# Nanobody recognition of a DUF4926 domain-containing protein

The target is a DUF4926 domain-containing protein from Eubacteriales.

Target sequence: MLKLFDTVTLKNDDPETGVKAGTEGTIVDVLGNGKAFTVEFFDEDGNTIEASLYTEYTPAQLQKVETALTLT

Starting nanobody, numbered sequentially rather than by an antibody scheme: QVQLQESGGGSVQAGGSLTLSCAASGYTLSTNDVGWFRQAPGKENEGVAAIFRVGDRTTYADSVKGRFTISRDNAKDTVYLRMNSLKPEDTAIYYCASMELYAGSSPNWNYWGQGTQVTVSS

The two are predicted to dock like this:
């Protein structure tokens, strides 16, 4: 289950924002009790892809990055 | 070496207010995403609020919206969490965390403080 501040990747290219499949981001808002999310995606230089902050993503579009190898 | 340090925790009665501060050494908070997390006994660590590097956008967990305010003072490189209308269920250890990204790195909450206790009595 995806939650606020989880790390995720985008499963498929999003032509509306230009974010490509495999891009990593952080969940920054949870909408409709988990039916949609706002995600801050980062480009390969580590800069925020600002268009992503104005787009909703569904759970089906996102893959949670496992935290077993990454400690918080 | 990066160190984050929380301060401002303590005990208050329900309905009271506290303000937490987060400061860093070896690290700049004002140019990075900074978040507050909390962990109550027997519960998972949960995100509470964050302030983001882009446009000082803020976000809050539903459980604290309207009661907590996160802010950043760039001149002091300090992040604050103002907590109003505190409830016993807000009792937890509160952690400041930050995300720093470099080319090729993965986004993750890399840096954490040691935590500050907030206790709200009914």
């Amino acid at each position: 289950m995806l939650k606020l501040f989880d790390t995720v990747t985008l499963k498929n290219d999003d032509p509306e924002t230009g974010v490509k499949a495999g891009t990593e981001g952080t969940i920054v808002d949870v909408l409709g009790n988990g039916k949609a999310f706002t995600v801050e995606f980062f480009d390969e230089d580590g800069n925020t892809i600002e268009a992503s902050l104005y787009t909703e993503y569904t759970p089906a579009q996102l893959q949670k990055v496992e935290t077993a190898l990454t400690l918080t | 070496q990066v160190q984050l340090q929380e301060s401002g925790g303590g005990s208050v009665q329900a309905g009271g207010s506290l303000t937490l501060s987060c400061a860093a050494s070896g690290y700049t908070l004002s140019t990075n995403d900074v978040g507050w997390f909390r962990q109550a006994p027997g519960k998972e660590n949960e995100g509470v609020a964050a302030i983001f590097r882009v446009g000082d956008r803020t976000t809050y967990a539903d459980s604290v919206k309207g009661r907590f305010t996160i802010s950043r003072d760039n001149a002091k490189d300090t992040v604050y969490l103002r907590m109003n209308s505190l409830k016993p269920e807000d009792t937890a250890i509160y952690y400041c965390a930050s995300m720093e990204l470099y080319a090729g790195s993965s986004p993750n909450w890399n840096y954490w403080g040691q935590g500050t206790q907030v206790t709200v009595s009914s």

All structures and changes in binding described here are predictions, not measurements.

1. M99Q replaces a CDR3 methionine that rests against target Thr26 and Phe42. Its predicted effect on binding is neutral. The glutamine hydrogen-bonds to Thr26 but gives up Phe42, so a polar contact seems to offset lost nonpolar packing. The starting sequence remains the working design.

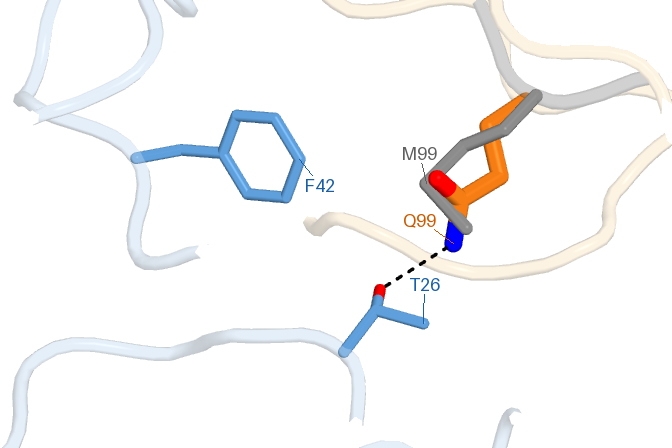
M99Q beside target Thr26 and Phe42, with the old side chain gray, the new one orange and target residues blue. Dashes in these pictures mark polar contacts in a single prediction; the discussion ignores those that don't recur across predictions.

2. G104L/S105H/S106D alters a stretch of CDR3 where Gly104 makes a backbone hydrogen bond with target Glu44, Ser105 grazes target Glu24 and Ser106 hydrogen-bonds to it. The predicted outcome is a destabilized complex, and the variant is dropped. No reliable binding geometry emerges. An aspartate facing Glu24 could be repelled, although the bulk added at the other positions may also matter.

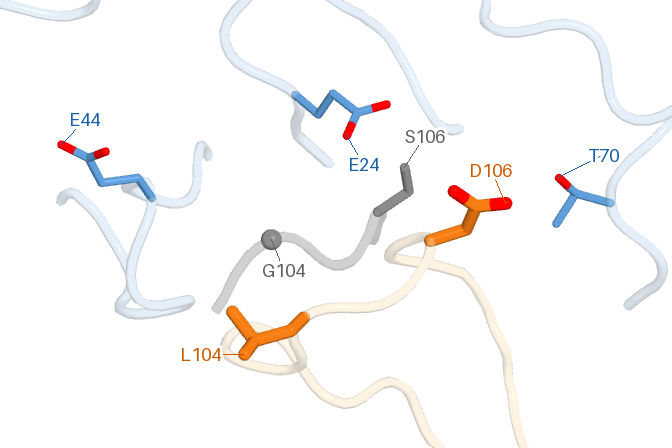
G104L and S106D, overlaid on the earlier pose, with target Glu24, Glu44 and Thr70.

3. F52L exchanges a CDR2 aromatic ring that lies against target Val28. Carrying it, the modelled complex appears more stable, and the variant becomes the working design. Leucine keeps the Val28 contact, though binder Thr59 loses touch with target Phe5. A smaller, branched hydrocarbon probably fits this spot more comfortably than a rigid ring.

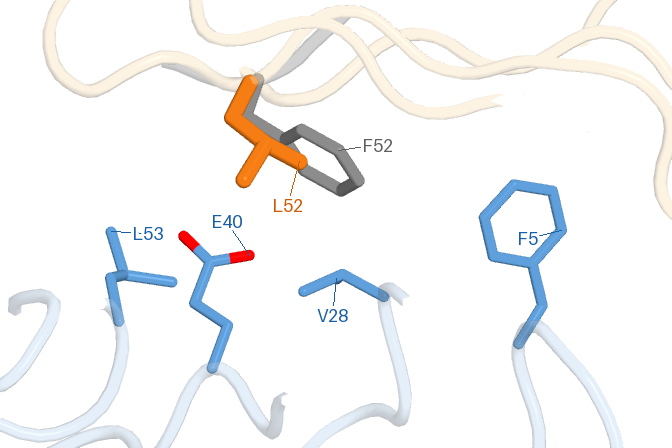
F52L among target Phe5, Val28, Glu40 and Leu53.

4. L52M/A103Q/G104S changes the leucine on target Val28 and two CDR3 residues: Ala103, against target Asp45, and Gly104, here only brushing target Glu44. Predicted binding suffers, and none is kept. Methionine still reaches Val28, but Gln103 leaves Asp45, Ser104 makes no lasting contact, and framework Trp112 loses target Leu71. The loop tip may prefer its small residues, though the methionine could share responsibility.

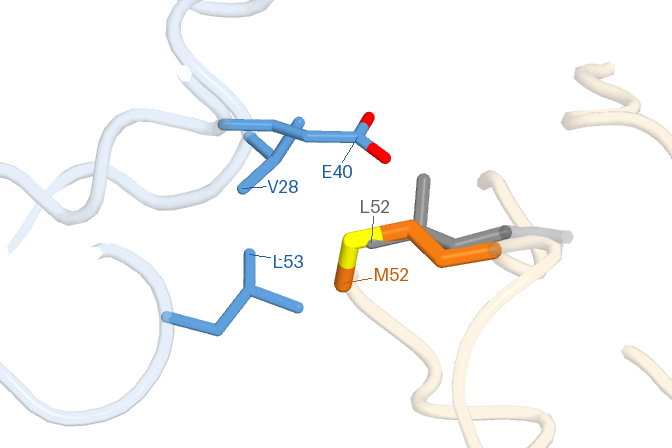
L52M with target Val28, Glu40 and Leu53.

5. R53D/Y102F/S106L includes CDR2 Arg53, which lies against target Phe42 and hydrogen-bonds to target Thr48 and the Gly46 backbone. In CDR3, Tyr102 skims target Asp45 and Gly46, and Ser106 bonds to target Glu24. One would expect this variant to bind far more weakly, and it is discarded. It has no dependable modelled placement. Losing hydrogen-bond donors while reversing a charge beside an acidic surface is a plausible cause.

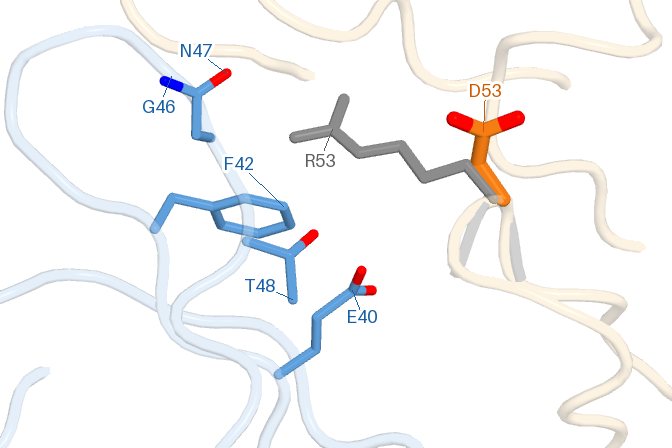
R53D, overlaid on the earlier pose, with target Glu40, Phe42, Gly46 and Thr48.

6. G55L adds a side chain at a CDR2 position with no persistent target contact. The computed effect is neutral, so the working design stands. The leucine only grazes target Tyr54, presumably burying too little surface to matter.

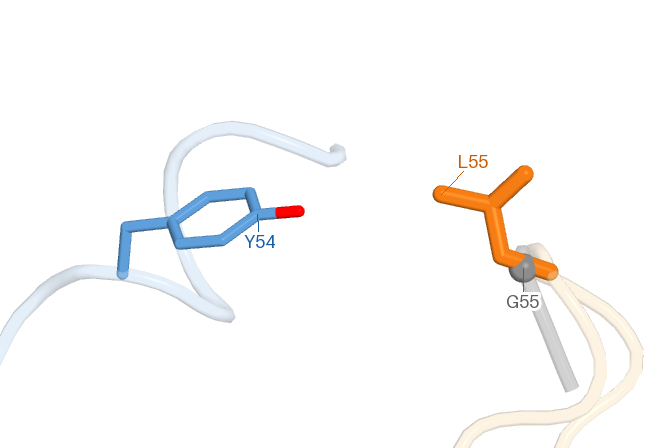
G55L near target Tyr54.

7. D33N/G55L/N108V joins that same substitution with two others. CDR1 Asp33 sits close to the like-charged target Glu40, while CDR3 Asn108 lightly touches target Thr7 and Thr67. Together they are predicted to stabilize the complex, and all enter the working design. Asn33 hydrogen-bonds to Glu40, Leu55 and Val108 contact little, and binder Thr59 regains target Phe5. Turning repulsion into a hydrogen bond is the likeliest explanation, though D33N is not tested alone.

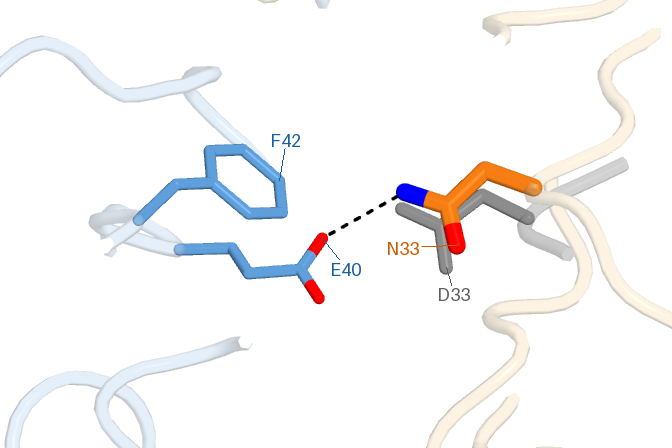
D33N with target Glu40 and Phe42.

8. L101F/V108Q replaces the CDR3 leucine against target Phe42 and the valine at the fringe of target Thr7 and Thr67. With this pair, the modelled complex appears less stable, and the working design is unchanged. Phe101 still meets Phe42, and Gln108 settles against Thr67. These contacts do not account for the decline.

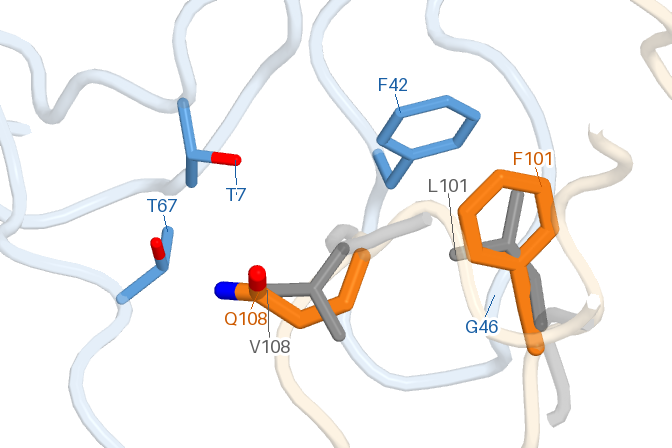
L101F and V108Q with target Thr7, Phe42, Gly46 and Thr67.

9. Y102L/P107T changes the tyrosine skimming target Asp45 and Gly46, and a CDR3 proline that nestles among target Thr7, Glu24, Gly25 and Phe42 while its backbone bonds to Thr7. Binding is predicted to suffer, and the pair is rejected. Leu102 makes no lasting contact, and Thr107 retains only Phe42. The hydrogen bonds from binder Gly104 and Ser106 vanish, as does the contact of binder Trp112 with target Leu71. Proline's constrained backbone may hold the loop in register.

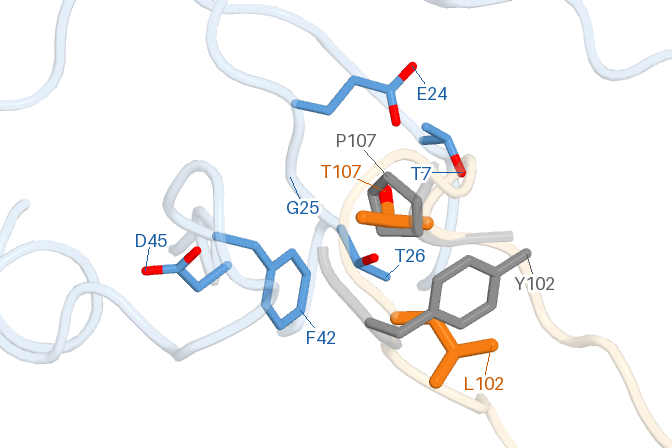
P107T and Y102L with target Thr7, Glu24, Gly25, Phe42 and Asp45.

10. V54A/M99K shortens a CDR2 valine touching target Thr48 and Glu50, and replaces the methionine on target Thr26 and Phe42. Weaker binding is expected, so neither is adopted. Ala54 keeps only Thr48. Lys99 still contacts Phe42 and hydrogen-bonds to Thr26, as the binder Pro107 backbone now does too. The cost of partly burying a charge may outweigh those bonds, or the lost Glu50 contact may matter.

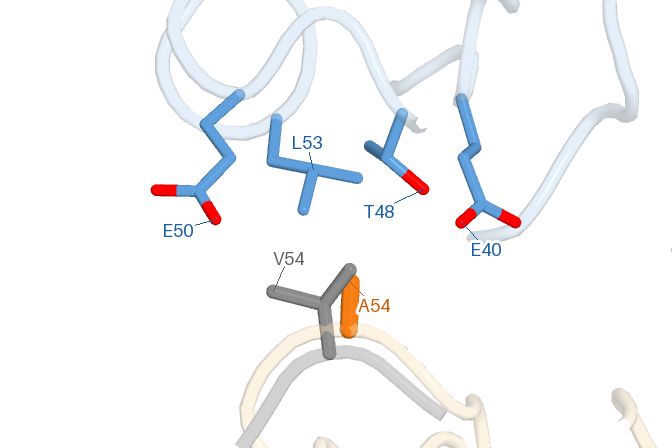
V54A with target Glu40, Thr48, Glu50 and Leu53.

11. R57Y/S106T replaces a CDR2 arginine that leans on target Leu53 and bonds to its backbone, along with the serine bonded to target Glu24. The prediction is favorable, and both join the working design. Tyr57 gives up the hydrogen bond but covers target Val28 and Leu53. Binder Leu52 also reaches Leu53, while binder Val54 leaves target Glu50. Thr106 keeps its bond to Glu24 and adds packing there. Either substitution could help by burying more surface.

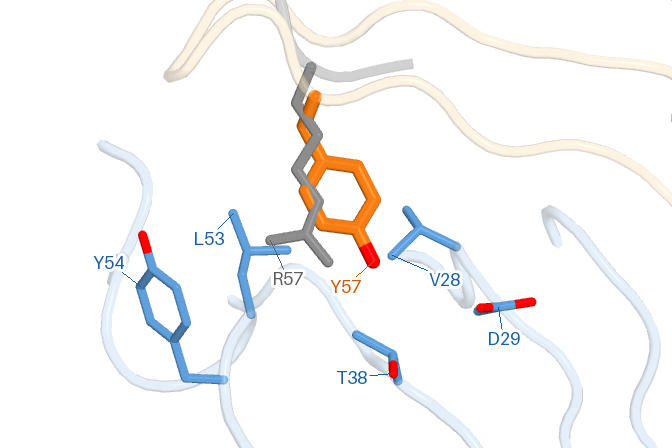
R57Y with target Val28, Asp29, Thr38, Leu53 and Tyr54.

12. S105A removes the hydroxyl from a CDR3 residue that only brushes target Glu24. Computed stability is essentially unchanged, and the serine stays. Alanine is equally peripheral, suggesting that the hydroxyl contributes little. Binder Met99 slips off target Phe42 at no evident cost.

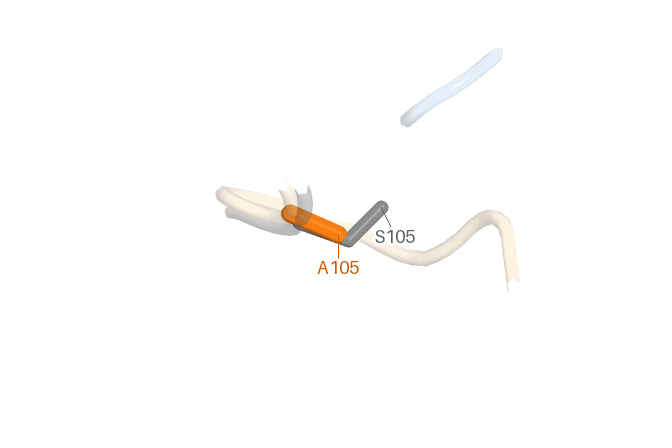
S105A, with no target residue close enough to be drawn.

13. A50V/L101F enlarges the CDR2 alanine against target Phe5 and the leucine against target Phe42. The modelled complex appears far less stable, and the variant is set aside. Both contacts persist, and Phe101 also reaches target Gly46. However, binder Thr59 shifts from Phe5 to target Asp29, and binder Ala103 and Gly104 lose backbone hydrogen bonds with target Asp45 and Glu44. Extra bulk may wedge the surfaces apart.

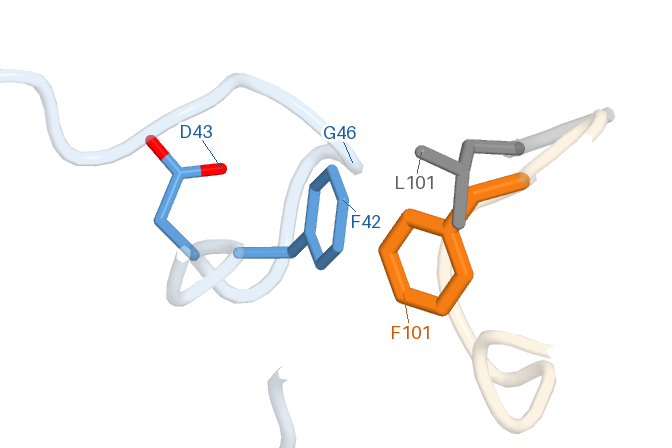
L101F with target Phe42, Asp43 and Gly46.

14. V54A, now alone, trims a valine whose remaining partner is target Thr48. Predicted binding is unaffected, and the working design stays as it is. Alanine suffices to touch Thr48, although binder Leu52 loses target Leu53 and binder Thr106 loses its bond to target Glu24. This points toward M99K as the liability in variant 10, though the background has since changed.

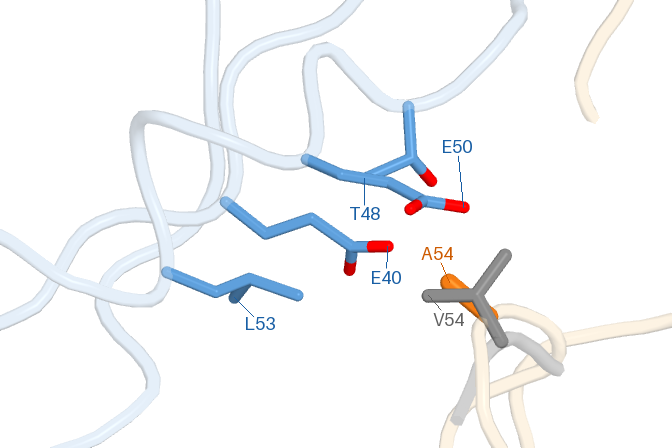
V54A alone, with target Glu40, Thr48, Glu50 and Leu53.

15. R53S/W109L replaces the arginine bonded to the target Gly46 backbone and a CDR3 tryptophan that both rests on target Phe5 and bonds to its backbone. One would expect much weaker binding, and the variant is not retained. Neither new residue holds a contact, and the nanobody shifts: its Phe37 and Ala50 meet target Leu4, while its Lys65 loses a salt bridge with target Asp29. The shorter side chains probably cannot reach the backbone groups that fix the orientation.

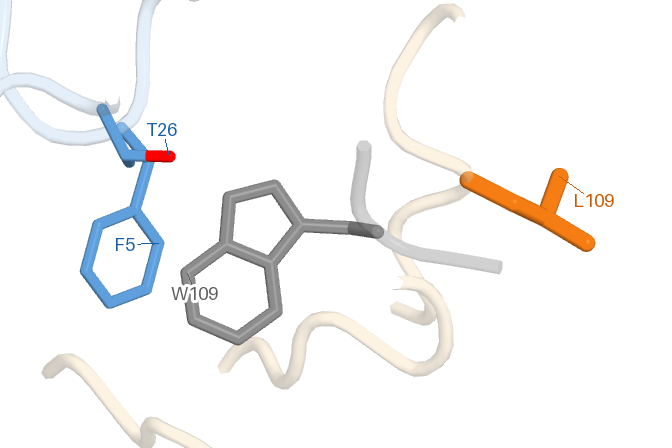
W109L with target Phe5 and Thr26.

16. A50V/L101I/T106K alters the binder residues facing target Phe5, Phe42 and Glu24, respectively. The computed effect is unfavorable, and none is carried forward. Lys106 forms a salt bridge with Glu24, and Ile101 touches Phe42 and target Gly46. Binder Tyr57 loses target Val28, and binder Thr59 again moves from Phe5 to target Asp29. That shift accompanies both Val50 variants, suggesting crowding around Phe5.

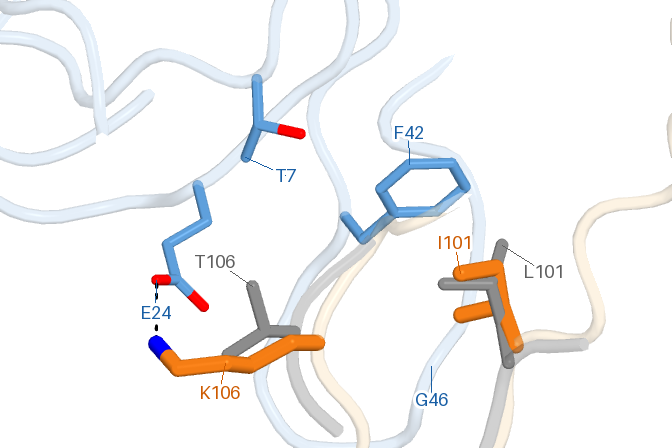
L101I and T106K with target Thr7, Glu24, Phe42 and Gly46.

17. N32G/V54A/Y102K changes a CDR1 asparagine with no lasting contact, the valine on target Thr48, and the tyrosine skimming target Asp45 and Gly46. The set is predicted to stabilize the complex and becomes the working design. Contacts at these positions hardly change and do not explain the gain. Since V54A alone is neutral, possible causes include attraction between Lys102 and the acidic target loop, or backbone freedom at Gly32.

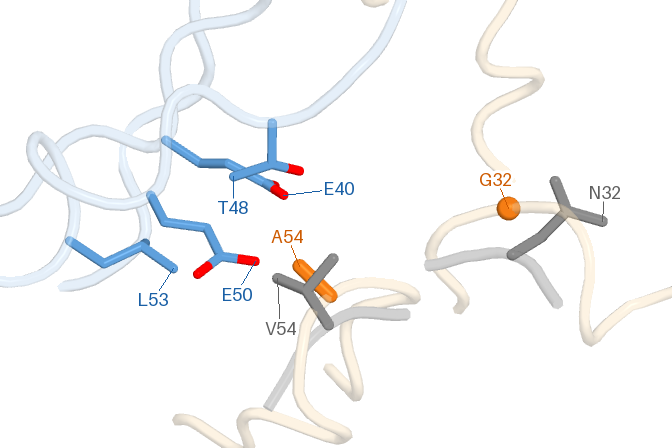
V54A and N32G with target Glu40, Thr48, Glu50 and Leu53.

18. R53L/L101I/A103Y replaces the arginine bonded to target Gly46, the leucine on target Phe42 and the alanine on target Asp45. So modified, the complex is predicted to be far less stable, and the variant is dropped. Leu53 of the binder finds no steady partner, Ile101 touches Phe42 and Gly46, and Tyr103 lies against target Glu44, whose backbone bond with binder Gly104 disappears. Losing the arginine's hydrogen bond and crowding the loop tip may both contribute.

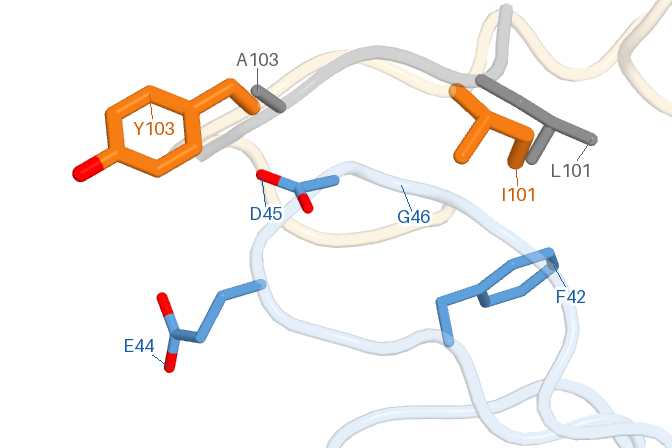
L101I and A103Y with target Phe42, Glu44, Asp45 and Gly46.

19. R53G/L101A/G104E changes the same arginine and leucine, plus the glycine whose backbone bonds to target Glu44. Predicted binding suffers greatly, and the working design is kept. Gly53 makes no lasting contact, although Ala101 still touches target Phe42 and Glu104 preserves the backbone bond. The missing arginine is again a suspect, alongside reduced packing and a new negative charge near an acidic loop.

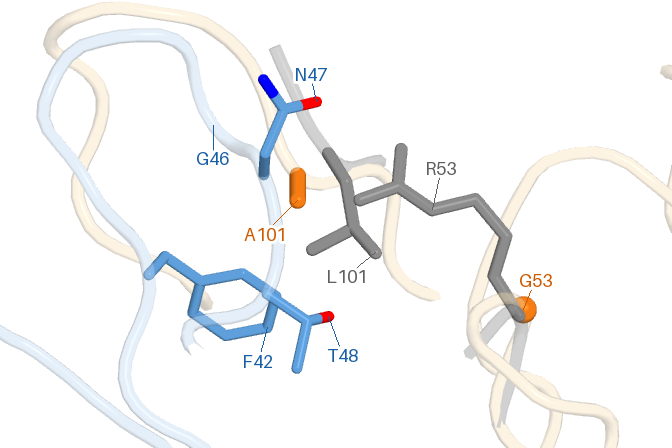
L101A and R53G with target Phe42, Gly46, Asn47 and Thr48.

The best design overall is variant 17, which carries N32G/D33N/F52L/V54A/G55L/R57Y/Y102K/S106T/N108V. It is predicted to bind far better than the starting nanobody, through a confidently modelled interface.

Final sequence: QVQLQESGGGSVQAGGSLTLSCAASGYTLSTGNVGWFRQAPGKENEGVAAILRALDYTTYADSVKGRFTISRDNAKDTVYLRMNSLKPEDTAIYYCASMELKAGSTPVWNYWGQGTQVTVSS

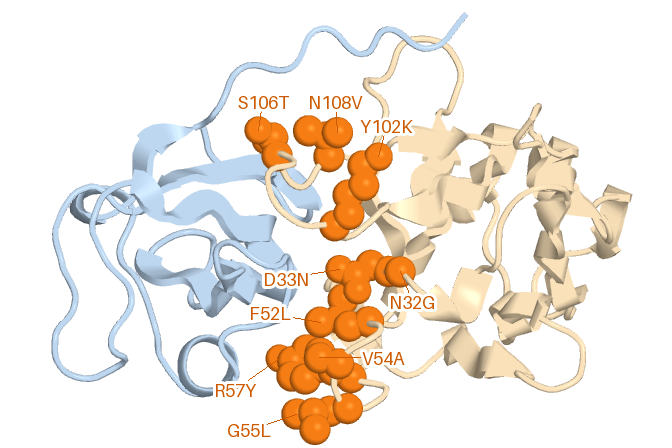
The final complex, with the target pale blue, the binder pale orange and side chains that differ from the start as orange spheres.

The predictions favor a binder that covers the target's exposed nonpolar residues with closely fitted side chains. Target Phe5 is enclosed by binder Phe37, a small Ala50, Thr59 and Trp109, which also bonds to its backbone. Target Val28 and Leu53 suit a leucine at binder position 52 and, apparently, a tyrosine at 57. Target Phe42 is met by binder Met99, Leu101 and Pro107, with glutamine tolerated at 99. Framework contacts with target Leu71 and Asp29 complete the surface.

Around these patches, the acidic target favors hydrogen-bond donors: binder Asn33 for target Glu40, Thr106 for Glu24, and Arg53 for the Gly46 backbone. Every variant lacking Arg53 is predicted to be far weaker, although each carries other substitutions. Small residues at binder positions 103 and 104 appear to suit the target's Glu44–Asp45 loop, while 54, 55 and 105 tolerate the substitutions tried singly.

The predictions argue against acidic side chains facing the target's carboxylates, extra bulk at binder positions 50, 101, 103 and 104, and the loss of Arg53, Pro107 or Trp109. Most of these cautions rest on combined substitutions, which also show that a new hydrogen bond or salt bridge does not guarantee a better predicted complex.